Researcher: The target is an acylphosphatase from Lactonifactor, possibly just one domain of it: MKIRQRLRIMESSNQKDLKIKLFFLADQMGLSGWIQHEAEGIVAAEIQGEEECLNLYLEQSMALYHISKERLICGPAKKGEAAREGLKIG

The starting design is a 93-residue minibinder: MSFKELIIKLLRKEGFTESAVESIMDEFKENGIDDISFEELKEKARELIEEDEDLDEDAKKVLEEIIEADEDEEEEIYGRPFVLPLILKLLLQ

Here is the predicted structure of the unmutated complex.
Amino acid sequence: MKIRQRLRIMESSNQKDLKIKLFFLADQMGLSGWIQHEAEGIVAAEIQGEEECLNLYLEQSMALYHISKERLICGPAKKGEAAREGLKIG
Amino acid sequence: MSFKELIIKLLRKEGFTESAVESIMDEFKENGIDDISFEELKEKARELIEEDEDLDEDAKKVLEEIIEADEDEEEEIYGRPFVLPLILKLLLQ
């Protein structure tokens, strides 16, 4: 079942390419949604895909890009919507 | 080769899907930077070095190589590893 999940990630001062890295991984894993800067030092996203794939995406993002759990805020998982297909960077 | 054509080629080389390439180029167009000159790229690199005191040493070295490059070195610079992520950082951040 496809789910969608809102994410907010706080950037460290020496990791200002996080938006692009998160976008690349989502693209490689076939996920949809959007990723953008919400404010200085904060990357926001809403990612949609199969539940197992989205969970793996979160795990891989934290491991590959050294994102501690305290820096990642996940909203509740919602039912995926077909109208939200495609992946956008902002 | 135009800047747009070169960046698309480099994004494909990095493994971005065509959909992702389109999204990146659309974002460049929205910001008015999809046809930036090599001299304009150098100016943005100079600005980033001056304004970002936390810029890591590897990124600063790449930016300095861009700034010091001659016009006839442009294609070689874009083809070097690690240049594309930095260009994306300059233009999307």

Where do they meet?

Modeller: Mainly along a target helix carrying I20, F23, F24, D27 and Q28, with further contacts at K16, K19 and the chain's end, I89 and G90. The binder mostly uses the loop at positions 15 to 17, helix 2 and its C-terminal region. Every structure and outcome here is computed, not measured in an assay.

Researcher: Is the A20K mutant worse at binding than the starting design?

Modeller: Yes, it is predicted to be far worse. The binder's A20, in helix 2, rests against target F23 and D27. With lysine, no reliable pose emerges. Lysine could in principle pair with that aspartate, but there is probably room for only a small side chain.

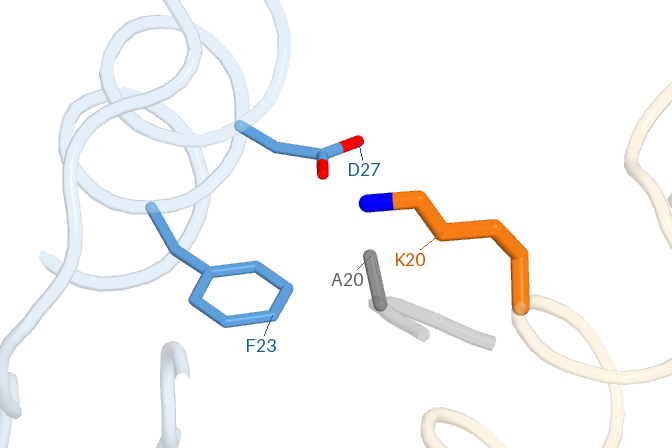
A20K laid onto the earlier pose beside target F23 and D27, with the old side chain gray, the new one orange and target residues blue. In every panel, a dashed line is a polar contact in that particular model; the text goes by what most predictions agree on, which may be fewer bonds.

Researcher: Assess whether F16D damages binding to the target.

Modeller: It does; predicted binding suffers badly. The binder's loop residue F16 lies against target F23 and F24, and the mutant has no dependable docking. Aspartate removes the aromatic ring and likely pays heavily for burying a charge against hydrophobic rings.

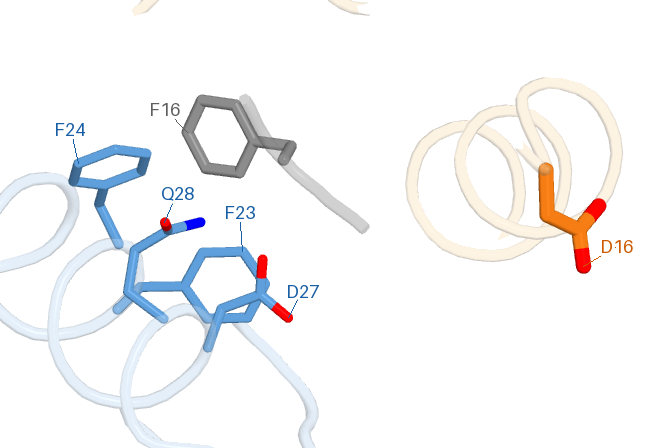
F16D laid onto the earlier pose, with target F23, F24, D27 and Q28.

Researcher: So if I introduce L88S, does binding go down?

Modeller: Yes, it drops steeply in the prediction. L88, in the binder's helix 6, presses on target I20. With serine, the binder's placement becomes uncertain. A short polar side chain presumably cannot cover the isoleucine as leucine does.

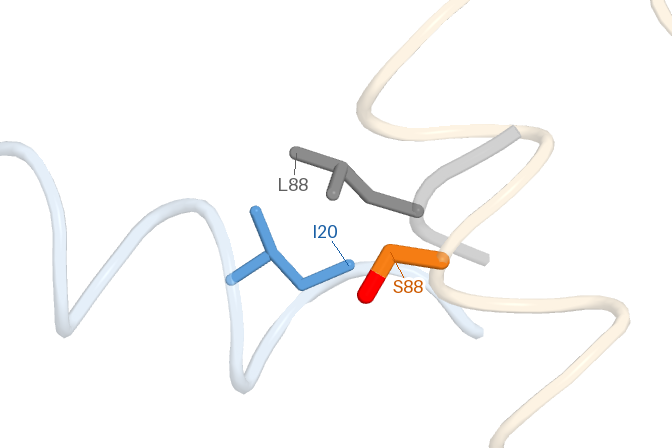
L88S laid onto the earlier pose, with target I20.

Researcher: Is the D52Y mutant worse at binding than the best design so far?

Modeller: No, they are predicted to be comparable. The binder's loop residue D52 forms a salt bridge with target K16, while tyrosine lies against that lysine instead. Packing may make up for the lost charge pair. The starting design stays.

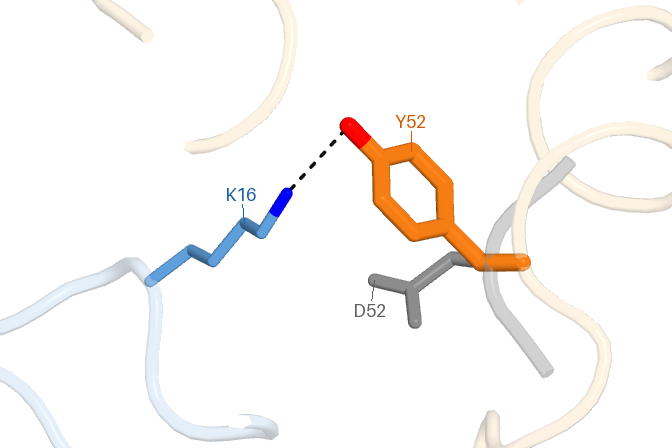
D52Y beside target K16.

Researcher: Assess whether K89R damages binding.

Modeller: It doesn't; predicted binding improves. The binder's K89, in helix 6, leans on target K16. Arginine keeps that contact, despite bringing its positive charge near the lysine's, and binder S23 gains a hydrogen bond to the backbone of target L87. A subtly better seating may outweigh the repulsion. K89R is carried forward.

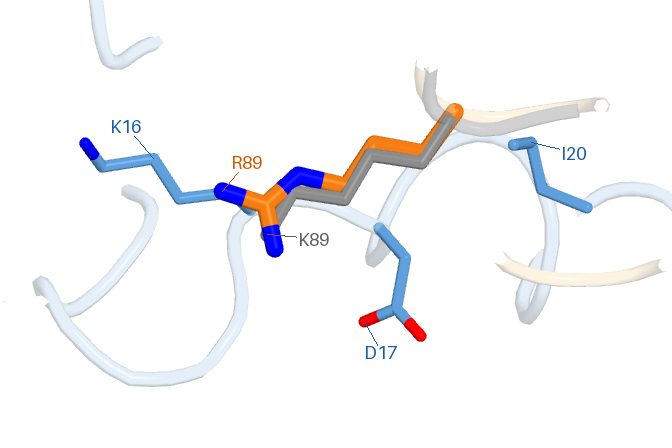
K89R with target K16, D17 and I20.

Researcher: So if I introduce D52S, does binding go down?

Modeller: Yes, it is expected to drop. The salt bridge to target K16 disappears, and serine makes no lasting contact in its place. Together with the tyrosine result, this suggests that the position needs to reach K16, whether by charge or by packing.

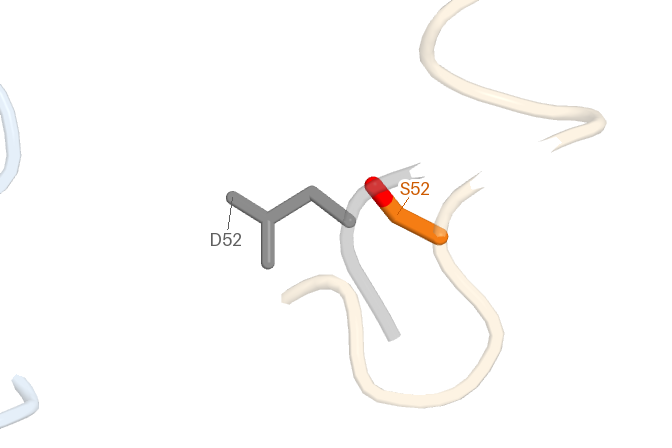
D52S, with the old binder laid onto the new pose and no target residue close enough to draw.

Researcher: Is the L88N mutant worse at binding than the best design so far?

Modeller: Yes, far worse in the prediction. Leucine's contact with target I20 gives way to a complex with no trustworthy pose. Asparagine is nearer leucine's size than serine is, yet fares badly too, so hydrophobicity is probably what matters.

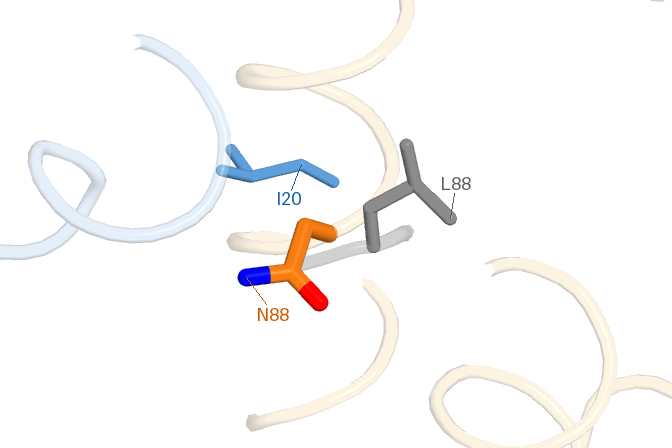
L88N beside target I20.

Researcher: Assess whether F16N damages binding.

Modeller: It does; modelled binding suffers. Asparagine still meets target F24 but loses F23. Binder L11, I24 and L88 now contact F24, while the hydrogen bonds from binder G15 to target Q28 and from binder S23 to target L87 vanish. A neutral residue seems easier to accommodate than aspartate, but neither replaces the ring.

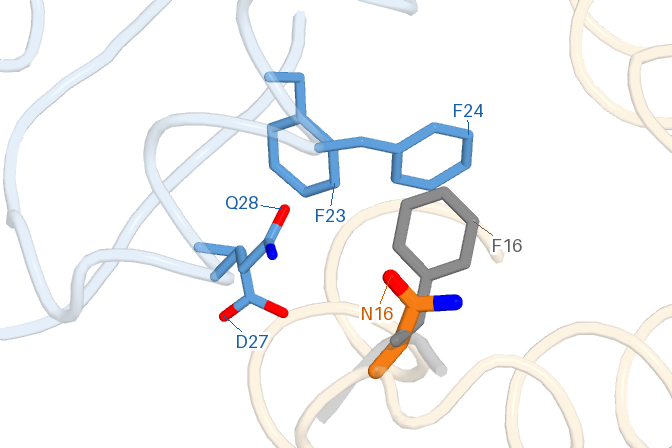
F16N with target F23, F24, D27 and Q28.

Researcher: So if I introduce P85M, does binding go down?

Modeller: No, it is predicted to go up. The binder's P85, in helix 6, only grazes target I20. Methionine settles against it, and binder R89 adds a contact with target D17. The longer nonpolar side chain likely covers the isoleucine better, and removing proline may also favor the helix. P85M joins K89R.

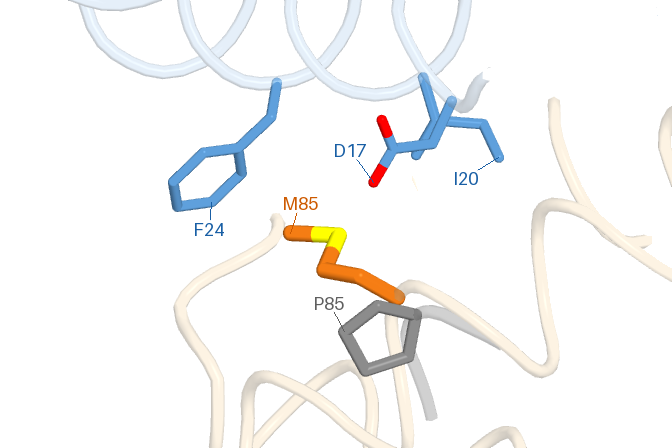
P85M with target D17, I20 and F24.

Researcher: Is the G15L mutant worse at binding than the best design so far?

Modeller: Yes, it is computed to be worse. Either residue hydrogen bonds to target Q28 through the binder's backbone, so the contacts don't explain the loss. This loop may need a backbone shape that glycine adopts more easily.

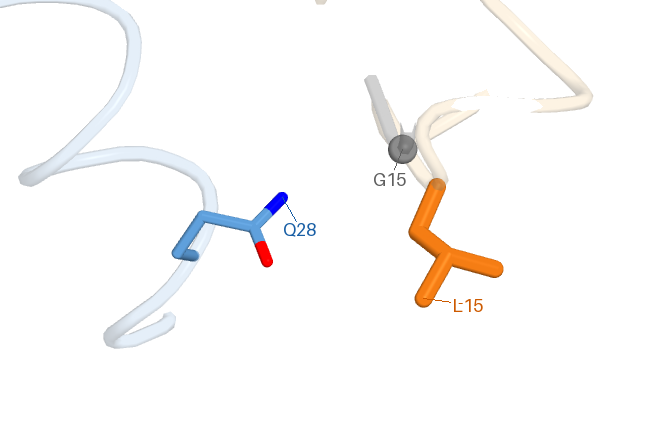
G15L beside target Q28.

Researcher: Assess whether E27L damages binding.

Modeller: It does; predicted binding suffers. The binder's E27, in helix 2, rests on target I89 and G90. Leucine does too, and binder S23 even gains contact with target K88, so the contacts offer no clear cause. Perhaps this edge of the interface prefers a polar residue.

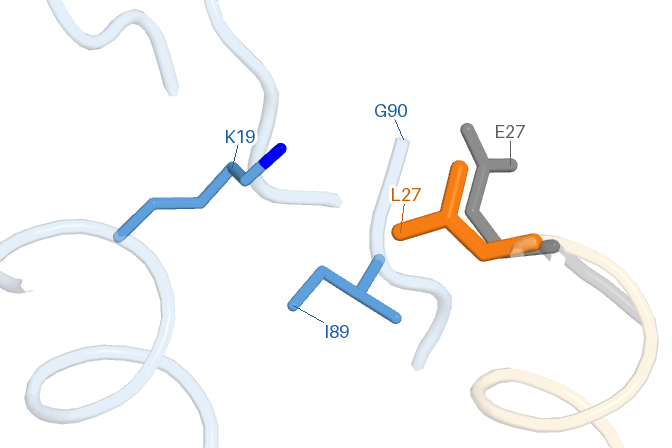
E27L with target K19, I89 and G90.

Researcher: So if I introduce S19R, does binding go down?

Modeller: No, it goes up in the prediction. The binder's S19, in helix 2, has no consistent contact with the target. Arginine forms a salt bridge with target D27, hydrogen bonds to the backbone of D27 and L31, and lies against G30 and L87. Its reach and multiple hydrogen-bond donors seem well suited to this spot where the target helix ends. S19R is kept alongside P85M/K89R.

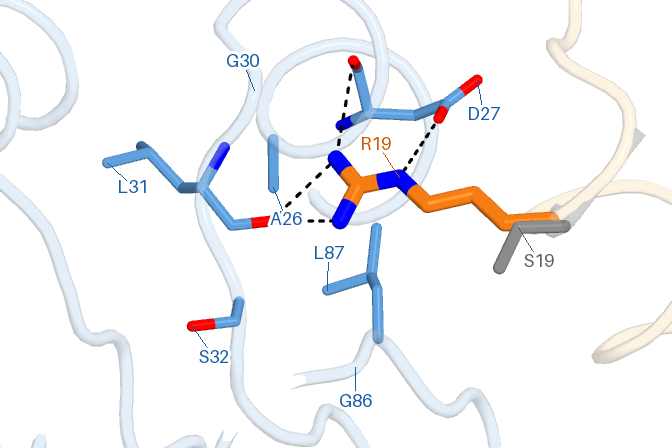
S19R among target A26, D27, G30, L31, S32, G86 and L87.

Researcher: Is the L92Q mutant worse at binding than the best design so far?

Modeller: Yes, it is predicted to be much worse. L92, in the binder's terminal loop, only brushes target K19, I20 and I89. Glutamine loses hold of them and the binder shifts. Binder F16 picks up target I20, but binder E27, L88 and R89 lose target I89, I20 and K16, respectively. Despite its light touch, leucine may keep this end in position.

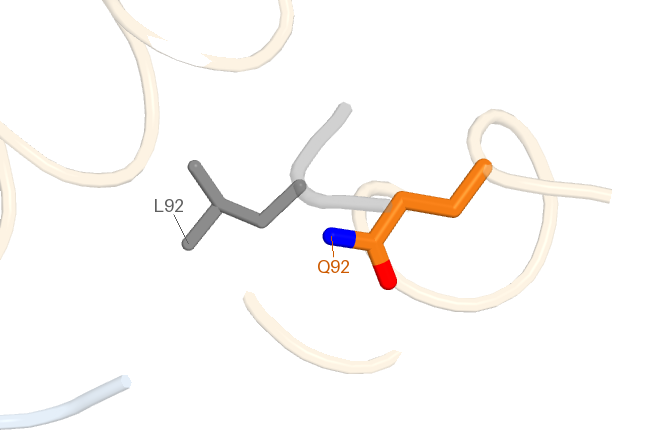
L92Q, with the old binder laid onto the new pose and no target residue close enough to draw.

Researcher: Assess whether L90I damages binding.

Modeller: It doesn't; predicted binding is stable. Neither residue at this position in the binder's helix 6 holds a contact with the target, which probably makes a conservative swap tolerable. Binder E27 loses its contact with target I89 at no evident cost. L90 stays.

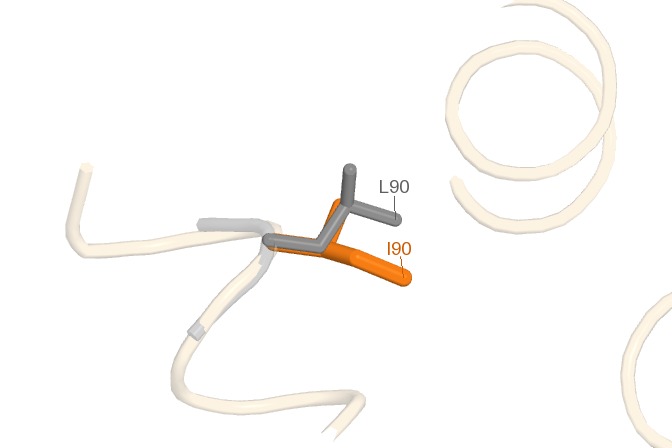
L90I, with no target residue close enough to draw.

Researcher: So if I introduce L92F, does binding go down?

Modeller: Yes, it is expected to drop. Phenylalanine packs against target I20 and I89, which leucine only skims, so more contact is no guarantee of improvement. The loss is smaller than with glutamine, suggesting that the position favors a nonpolar residue, with leucine's shape fitting better than a rigid ring.

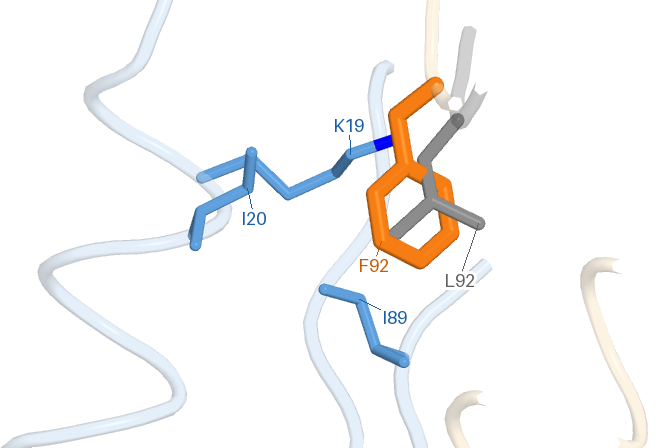
L92F with target K19, I20 and I89.

Researcher: Is the S23G mutant worse at binding than the best design so far?

Modeller: No, they are comparable in the prediction. The binder's S23, in helix 2, sits on target F23 and hydrogen bonds to the backbone of target L87 and I89. Glycine has only faint contact with the latter two. Those bonds may add little overall, perhaps because they replace bonds to water. S23 is retained.

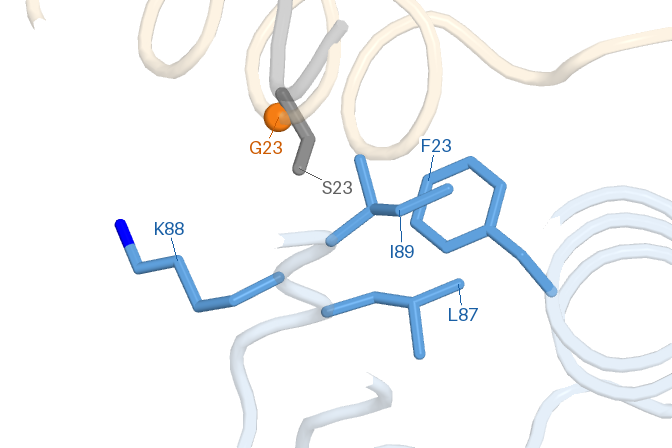
S23G with target F23, L87, K88 and I89.

Researcher: Assess whether M1Q damages binding.

Modeller: It doesn't; modelled binding improves. Neither methionine nor glutamine at the binder's N-terminus has a persistent contact with the target, and elsewhere binder R89 loses its contact with target D17. The contacts don't account for this gain. M1Q is carried forward.

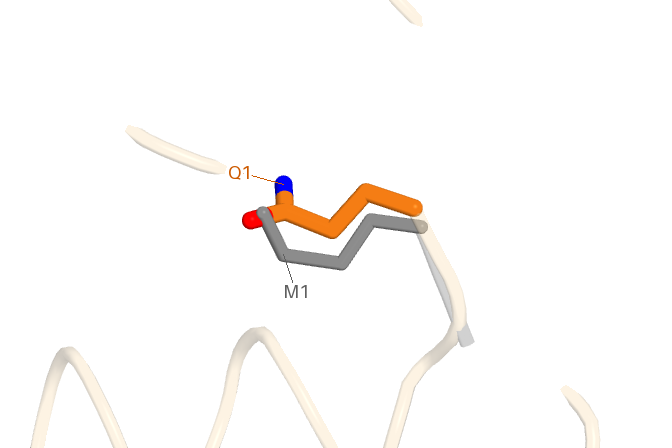
M1Q, with no target residue close enough to draw.

Researcher: Which design is best overall?

Modeller: M1Q/S19R/P85M/K89R, which has a confidently modelled interface and is predicted to bind far better than the start. Its sequence is: QSFKELIIKLLRKEGFTERAVESIMDEFKENGIDDISFEELKEKARELIEEDEDLDEDAKKVLEEIIEADEDEEEEIYGRPFVLMLILRLLLQ

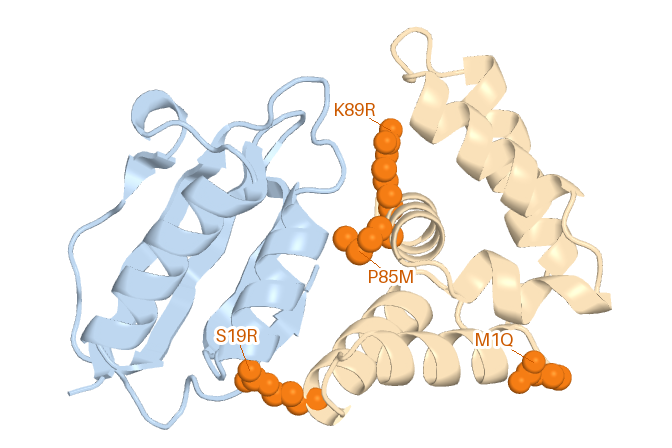
The whole final complex, with the target pale blue, the binder pale orange and side chains that differ from the start as orange spheres.

Researcher: What does this target want from a binder?

Modeller: The predictions favor nonpolar cover for its helix: an aromatic ring at binder position 16 against target F23 and F24, leucine at 88 and methionine at 85 against target I20, and leucine at 92 nearby. Binder position 20 seems to need a small residue such as alanine.

Around that core, they favor arginine at binder position 19 to engage target D27 and the neighboring backbone, arginine at 89 beside target K16, and a side chain at 52 that reaches the same lysine, such as aspartate or tyrosine. Glycine is preferred at binder position 15 and glutamate at 27, while 23 and 90 tolerate the swaps tried. Glutamine at 1 is favored without a clear structural reason.

The largest predicted losses come from aspartate at binder position 16, lysine at 20 and polar residues at 88 or 92. Also avoid asparagine at 16 and serine at 52, and don't assume that added hydrophobicity helps: leucine at 15 or 27 and phenylalanine at 92 all weaken predicted binding.